# Mutating a nanobody against a Paracoccaceae SH3b domain-containing protein

The target was an SH3b domain-containing protein from Paracoccaceae.

Target sequence: MFRNLLIAATLTLLPAAASASEAWTTGGVNFRSGPSTHYAVITTLPRCAVIDTHEWQDGWVRASWQGRYGWLSGRYVSDSNAHCNAGYRPAASGGHSGYSRGY

Starting nanobody, numbered sequentially rather than by an antibody scheme: EVQLVESGGGVVQPGGSLRLSCAASGFDFEDSFMSWVRQAPGKGPEWVSSIAGGGGFKLYADSVKGRFTISRDNSKNTLYLQMNSLRPEDTALYYCARDVFPLGGGGFRNSRGHSSQGTLVTVSS

Structure prediction before any mutation:
């Protein structure tokens, strides 16, 4: 006897989680006006840019960077800066931490 | 069609460990924010943990921090939950979900609904 998770969309007016979480980009990634590739690119953040994450939507995160707000693909966001240390080595030349063209 | 198939549940004693798996198909797994949600007998659903598409950003409910670890393998379209130091209050039916977003205070917002069987975890002496 199994129960499916059937959730009607319920808009709560409670405040979103108040605390931002510090994060780092894992590659160059577009900083967009909304949570998809259909939104305009505001700028492109470099790898290892420091951001504050605020909310998640559709696999994207609304973040602030250098006093500006925008959206980043969750593919390129890490809660650790280990990849930003001088001695860091990604996987062999086929690694996936590189350029994020299109995102 | 979107499919999510959970496995790895079972009966364990308090202090035990289990590893849950969720096989995903029918959507771009790597683009998806993925979550574990649980429902204990007689209670409403409770958000447990989430992981961003790249696997580098993870969130946990306070009740499971330090005991549970979420992970994903994007090459296998599989989401995992390693559960350690299990307690009787962890007894629940566990579901994976995409686009379930935690709110403050333990609630969550679900942008997409879908049906899955879940996997039952029973922690009992």
């Amino acid at each position: 006897m199994f129960r499916n998770l059937l959730i009607a969309a319920t808009l709560t007016l409670l405040p979103a989680a108040a605390s931002a979480s510090e994060a780092w980009t894992t590659g160059g990634v577009n900083f967009r006006s909304g949570p998809s590739t259909h939104y305009a690119v505001i700028t492109t953040l470099p790898r290892c840019a420091v951001i504050d994450t605020h909310e998640w939507q559709d696999g994207w995160v609304r973040a602030s960077w250098q006093g500006r707000y925008g959206w980043l693909s969750g593919r390129y966001v890490s809660d650790s800066n280990a990849h930003c240390n001088a001695g860091y080595r990604p996987a062999a030349s086929g690694g996936h931490s590189g350029y994020s063209r299109g995102y | 069609e979107v499919q999510l198939v959970e496995s790895g549940g079972g009966v364990v004693q308090p202090g035990g460990s289990l590893r849950l798996s969720c096989a995903a198909s029918g959507f771009d797994f790597e683009d998806s924010f993925m979550s574990w949600v649980r429902q204990a007998p007689g209670k409403g659903p409770e958000w447990v943990s989430s992981i961003a598409g790249g696997g580098g950003f993870k969130l946990y409910a306070d009740s499971v921090k330090g005991r549970f670890t979420i992970s994903r393998d994007n090459s296998k379209n599989t989401l995992y939950l390693q559960m350690n130091s299990l307690r009787p209050e962890d007894t629940a039916l566990y579901y994976c979900a995409r686009d379930v977003f935690p709110l403050g205070g333990g609630g969550f917002r679900n942008s997409r609904g879908h049906s899955s069987q879940g996997t039952l975890v029973t922690v009992s002496s």

All structures and binding effects here were model predictions, and experiments might show something different.

## Around target Gly74, Arg75 and Trp56

Mutant 1. Assessed Gly54 to Lys; the binder was predicted to fall far short of the running best, the starting design. Binder Gly54 had made a backbone-to-backbone hydrogen bond with target Gly74, whereas the mutant could not be placed reliably. Such a close approach may leave no room for a side chain.

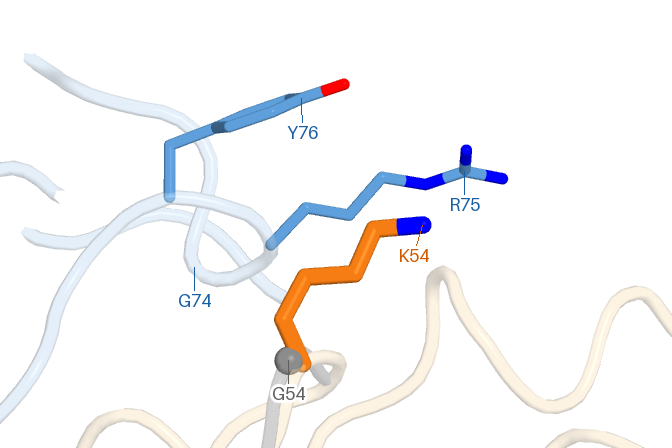
Gly54 to Lys laid onto the earlier pose, with the old residue gray, the new one orange, and target Gly74, Arg75 and Tyr76 blue. Each close-up shows one of several predicted models, with close polar atoms joined by dashes; only those that persist from model to model count as bonds in the text.

Mutant 2. On this prediction, Asp28 to Ser with Asp99 to Leu would make binding much weaker. Binder Asp28 had formed a salt bridge with target Arg75, and binder Asp99 had sat near the like-charged target Asp58. No dependable pose remained, and neither mutation could be blamed alone.

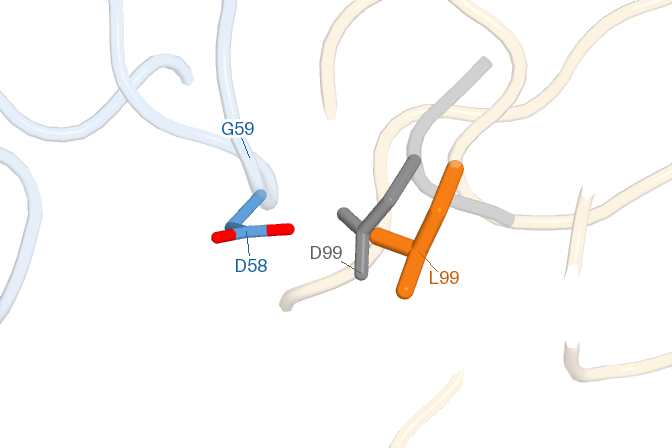
Asp99 to Leu, with target Asp58 and Gly59.

Mutant 3. Once Phe101 was changed to Val, the binder was expected to grip more tightly, and it became the running best. The phenyl ring had rested against target Trp56 and Gln57, while valine only grazed Trp56. The pose shifted: binder Glu30 gained packing and a hydrogen bond with target His96, and binder Arg109 lost its hydrogen bond to the target Trp56 backbone. The smaller residue may have allowed better seating overall.

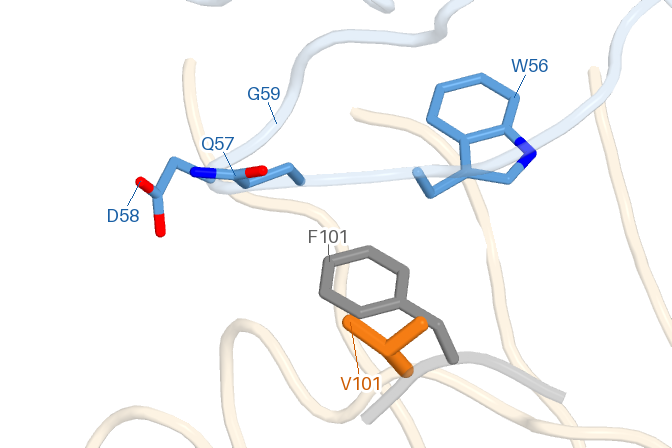
Phe101 to Val, with target Trp56, Gln57, Asp58 and Gly59.

Mutant 4. Assessed Gly54 to Phe with Val101 back to Phe; the modelled binder greatly underperformed the running best. No trustworthy pose emerged to show the bond to target Gly74 or the light contact with target Trp56. The reversion undid a gain, but the starting design had docked with Phe101, suggesting that Phe54 cost the pose.

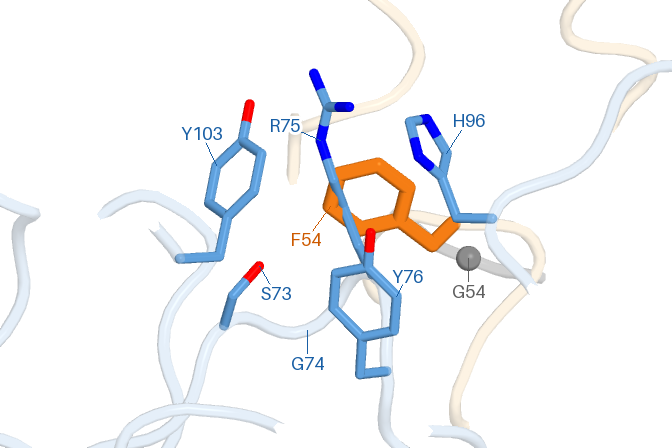
Gly54 to Phe laid onto the earlier pose, with target residues including Gly74, Arg75 and Tyr76.

Mutant 5. Phe33 to Ser with Leu103 to Gln would, as predicted here, weaken binding greatly. Binder residue 33 still lay against target Trp56, and binder residue 103 had no stable contact in either form. The binder moved, bringing its Ser50 and Leu59 onto target Trp56 and its Lys58 into a salt bridge with target Asp79, while its Glu30 stopped packing against target His96. A small polar serine may cover tryptophan poorly, though its effect was not isolated.

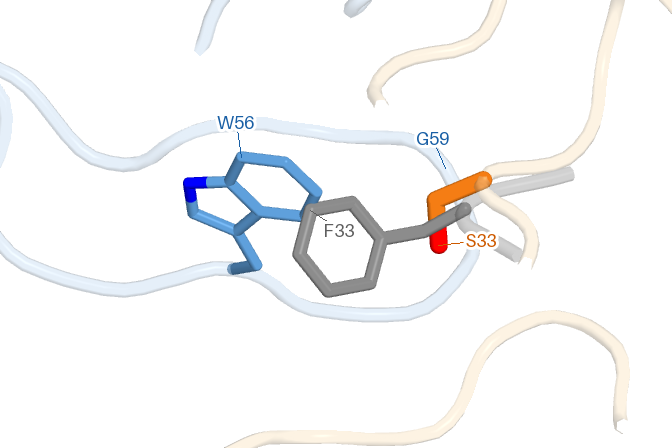
Phe33 to Ser, with target Trp56 and Gly59.

Mutant 6. With Asp99 to Ile and Gly107 to Ser made, the expected grip was far looser than the running best's. Binder Asp99 had packed against target Asp58 despite their like charges; isoleucine found no lasting partner. Binder Ser107 merely brushed target Leu11, and the shifted binder lost its Glu30 packing against target His96. Any relief of repulsion was apparently outweighed.

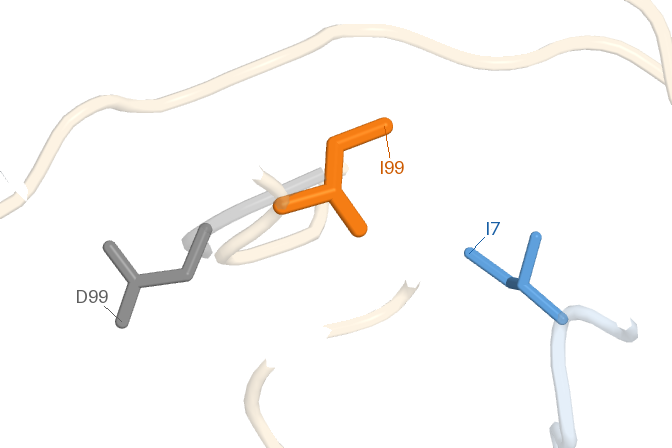
Asp99 to Ile, with the old binder laid onto the new pose and target Ile7 drawn.

Mutant 7. Assessed Gly54 to Lys again, now alongside Val101; the binder was computed to trail the running best by a wide margin. Where glycine had bonded to the backbone of target Gly74, lysine again left the placement unresolved.

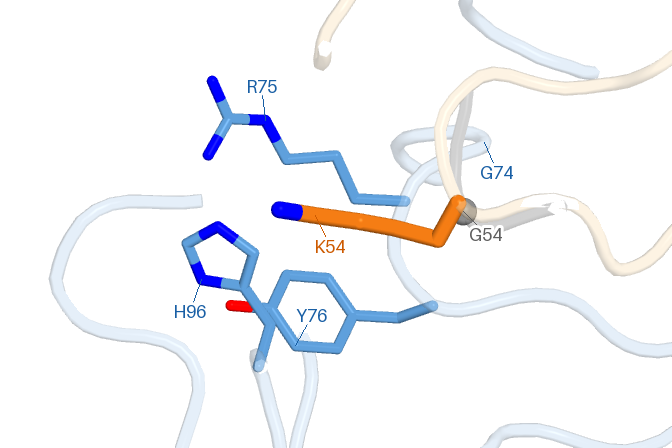
Gly54 to Lys laid onto the earlier pose, with target Gly74, Arg75, Tyr76 and His96.

Mutant 8. On this prediction, Gly54 to Phe with Leu103 to Ile would make binding far weaker. Binder Leu103 had held no steady contact, unlike Gly54 with its bond to target Gly74, and the mutant had no credible pose. Every replacement of Gly54 ended this way, suggesting a need for glycine's small size or backbone freedom.

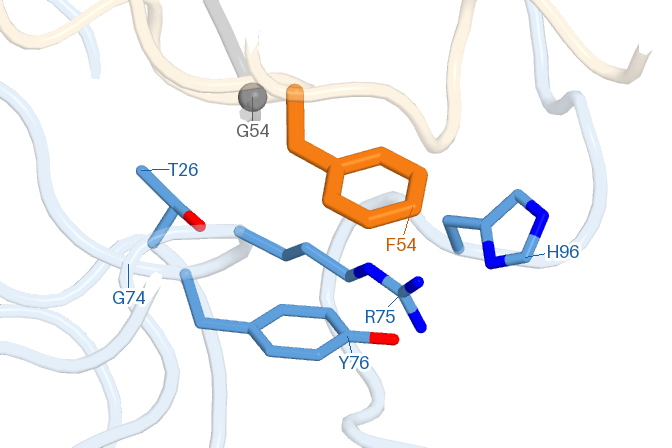
Gly54 to Phe, with target Thr26, Gly74, Arg75, Tyr76 and His96.

## Around target Trp56 and Asp58

Mutant 9. Once Phe108 to Leu and Arg112 to Lys were made, the binder was predicted to hold the target more tightly, and both were carried forward. Binder Phe108 had lacked a steady partner, whereas leucine packed against target Ala9. Binder Arg112 had only skimmed target Asp58, whereas lysine formed a salt bridge with it. In the shifted pose, binder Arg109 also regained its bond to the target Trp56 backbone. Better charge pairing was a plausible contributor, but neither mutation was tested alone.

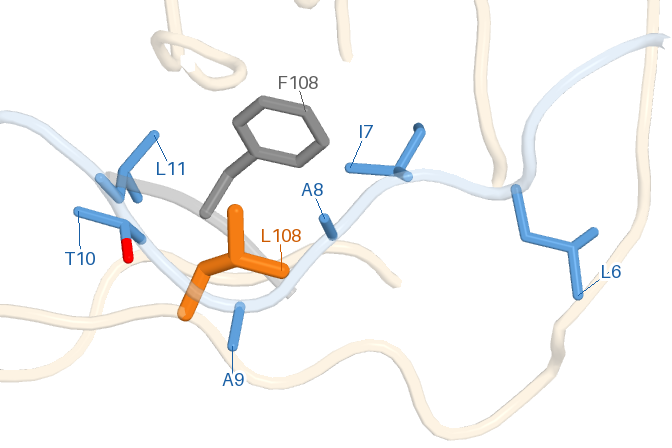
Phe108 to Leu, with target Leu6 through Leu11.

Mutant 10. Assessed Val101 to Trp; the modelled binder performed much like the running best, so valine stayed. Valine by then packed against target Trp56, and tryptophan reached target Glu55 as well in a shifted pose. The extra surface brought no evident benefit.

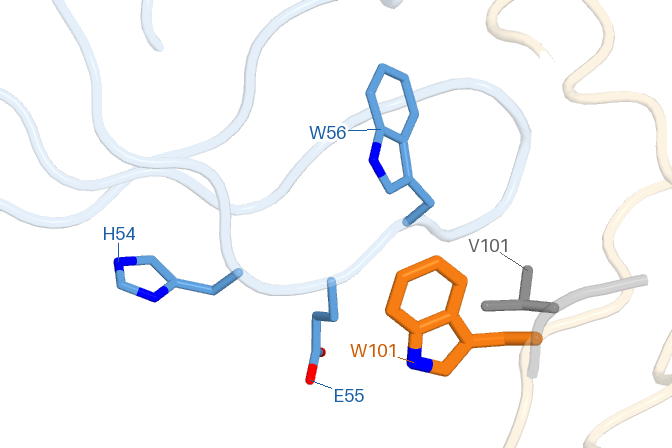
Val101 to Trp, with target His54, Glu55 and Trp56.

Mutant 11. By this prediction, Ala52 to Thr would make binding much weaker. Both residues nestled against target Trp56 and Gly74, but the binder moved, its Phe33 reaching target Gln57 and Gly59 and its Leu59 reaching target Trp56. These contacts did not explain the loss; threonine's branched, polar side chain may have fitted the space poorly.

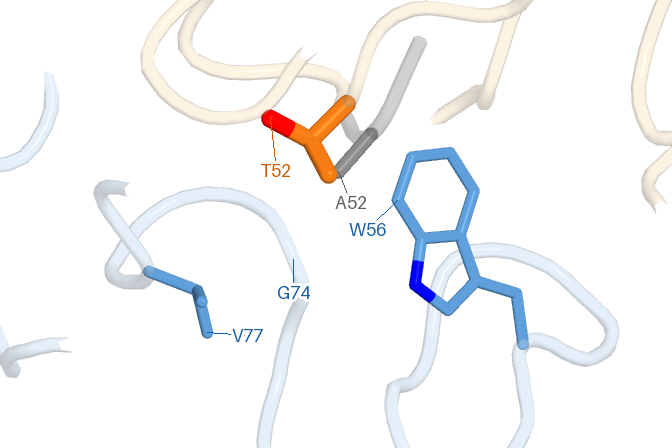
Ala52 to Thr, with target Trp56, Gly74 and Val77.

Mutant 12. Once Phe33 was changed to Leu, the expected grip tightened, giving a new running best. Leucine kept the contact with target Trp56. As the pose adjusted, binder Asp31 packed against target Tyr103 and binder Ser111 hydrogen-bonded to target Asp58, while binder Val101 lost its packing against Trp56. A smaller but still hydrophobic side chain perhaps let these polar residues settle into place.

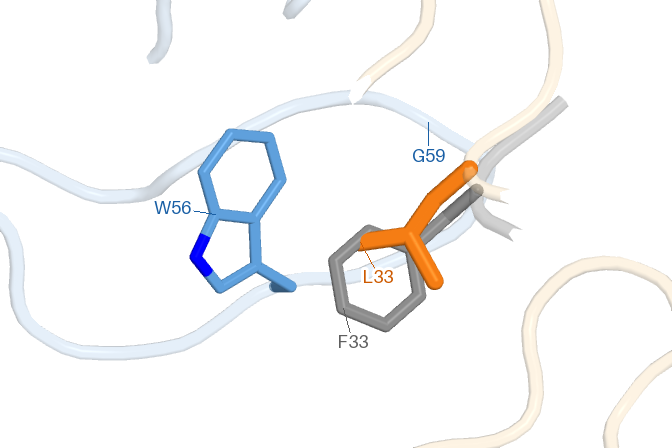
Phe33 to Leu, with target Trp56 and Gly59.

## Target Arg75 and the surface between Trp56 and Asp79

Mutant 13. Assessed Asp31 to Leu; the binder was predicted to underperform the running best severely. Leucine still leaned on target Tyr103 but lacked aspartate's hydrogen bond to it and salt bridge with target Arg75. The binder shifted and also lost its Asp28 bridge to target Arg75, its Glu30 packing against target His96 and its Gly54 bond to target Gly74. Asp31 appeared to anchor this whole network.

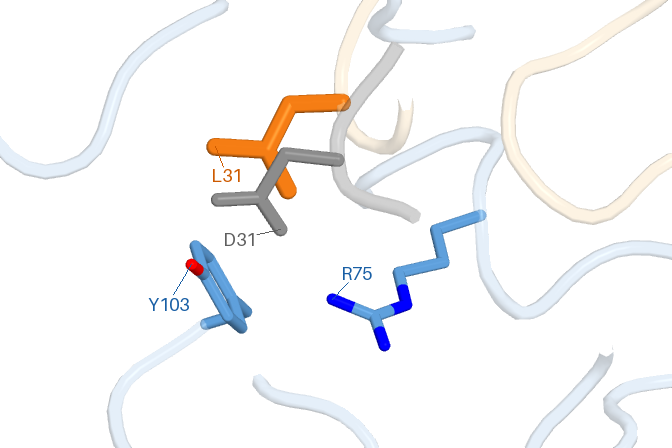
Asp31 to Leu, with target Arg75 and Tyr103.

Mutant 14. On this prediction, Leu33 back to Phe with Arg109 to Tyr would make binding weaker. Binder residue 33 stayed against target Trp56, while tyrosine lost arginine's faint contact with target Trp56 and Gln57. Binder Asp99 lost its packing against target Asp58 and its bond to the target Gly59 backbone, and binder Ser111 lost its bond to Asp58. This fitted the preference for Leu33, although Tyr109 may have contributed.

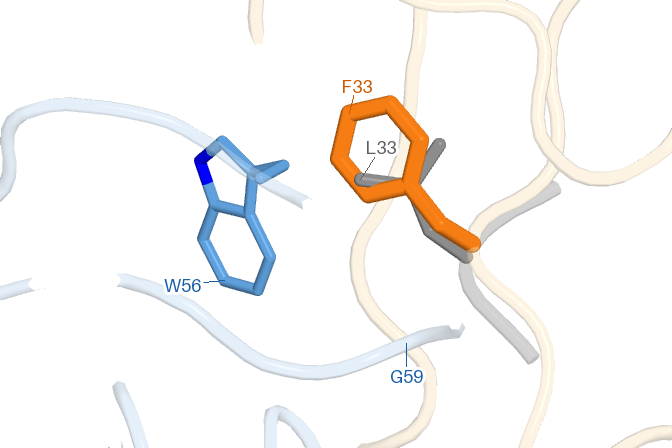
Leu33 to Phe, with target Trp56 and Gly59.

Mutant 15. After Gly53 to His and Arg109 to Ser, the binder was expected to grip far more loosely than the running best. Binder Gly53 had lightly touched target Gly74 and Arg75, as binder Arg109 had target Trp56 and Gln57. The mutant's placement was uncertain. Histidine may have crowded the loop, but the two effects could not be separated.

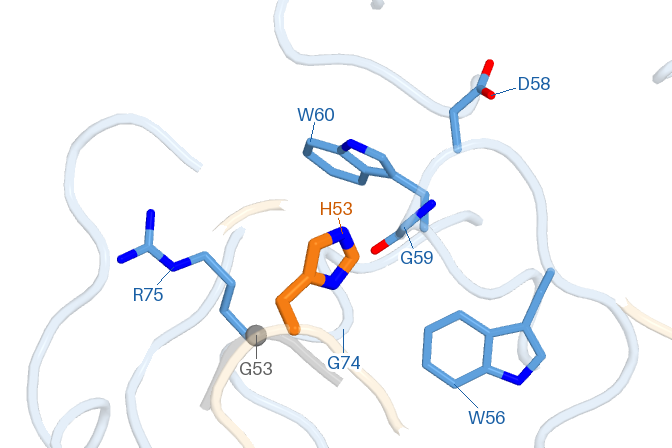
Gly53 to His, with target residues including Trp56, Gly74 and Arg75.

Mutant 16. Assessed Asp31 to Trp with Ala52 to Tyr; predicted binding fell far below the running best, with no reliable pose. Tryptophan removed the carboxylate that had engaged target Arg75 and Tyr103, and tyrosine put a large ring where alanine had met target Trp56 and Gly74. Either might have been enough.

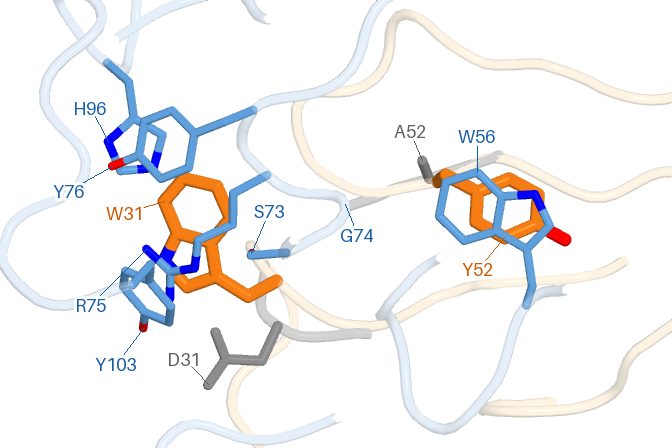
Asp31 to Trp and Ala52 to Tyr laid onto the earlier pose, with target residues including Trp56, Gly74, Arg75 and Tyr103.

Mutant 17. Phe57 to Ser would, on this prediction, make binding much weaker. The binder's ring had lain against target Ala23, Thr53, Trp56, Val77 and Asp79, and without it no convincing pose was found. Serine was probably too small and polar to cover that patch.

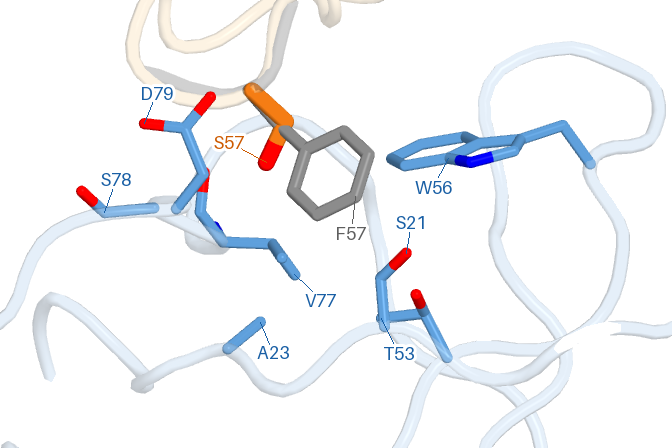
Phe57 to Ser laid onto the earlier pose, with target residues including Ala23, Thr53, Trp56, Val77 and Asp79.

## The whole interface

The overall best was mutant 12, carrying Phe33 to Leu, Phe101 to Val, Phe108 to Leu and Arg112 to Lys. It was predicted to bind far better than the starting design, with a confidently modelled interface.

Final sequence: EVQLVESGGGVVQPGGSLRLSCAASGFDFEDSLMSWVRQAPGKGPEWVSSIAGGGGFKLYADSVKGRFTISRDNSKNTLYLQMNSLRPEDTALYYCARDVVPLGGGGLRNSKGHSSQGTLVTVSS

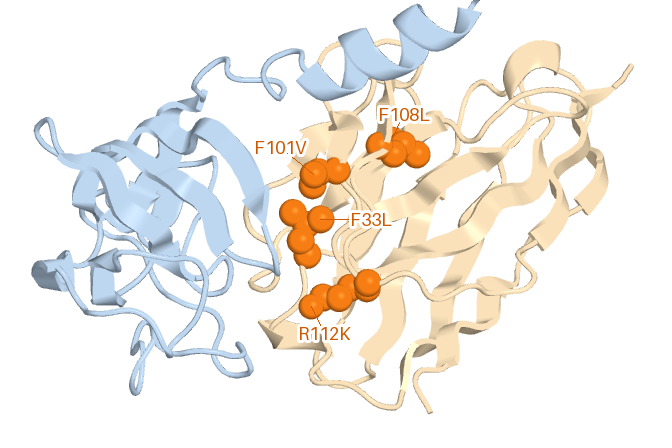
The final complex, with the target pale blue, the binder pale orange and the side chains that differ from the start as orange spheres.

The predictions favored acidic binder residues around target Arg75: Asp31 most clearly, accompanied by Asp28 and Glu30. Around target Trp56 they favored hydrophobic binder side chains of the right size: a broad ring at 57, leucine at 33 and alanine at 52. Valine was preferred to phenylalanine at binder position 101, but tryptophan later did about as well, so size alone did not explain that site.

Binder Gly54 and Gly56 supplied backbone hydrogen bonds to target Gly74 and Asp79, while binder Asp99, Ser111 and Lys112 gathered around target Asp58. Binder Leu108 arrived with Lys112 but was not among the final contacts.

In the binder, the predictions argued against enlarging residue 52 or 54, removing the charge at 31, or trading the ring at 57 for a small polar group. Replacing Gly53, Asp28 or the seemingly repulsive Asp99 was also disfavored, though only in combination with other mutations.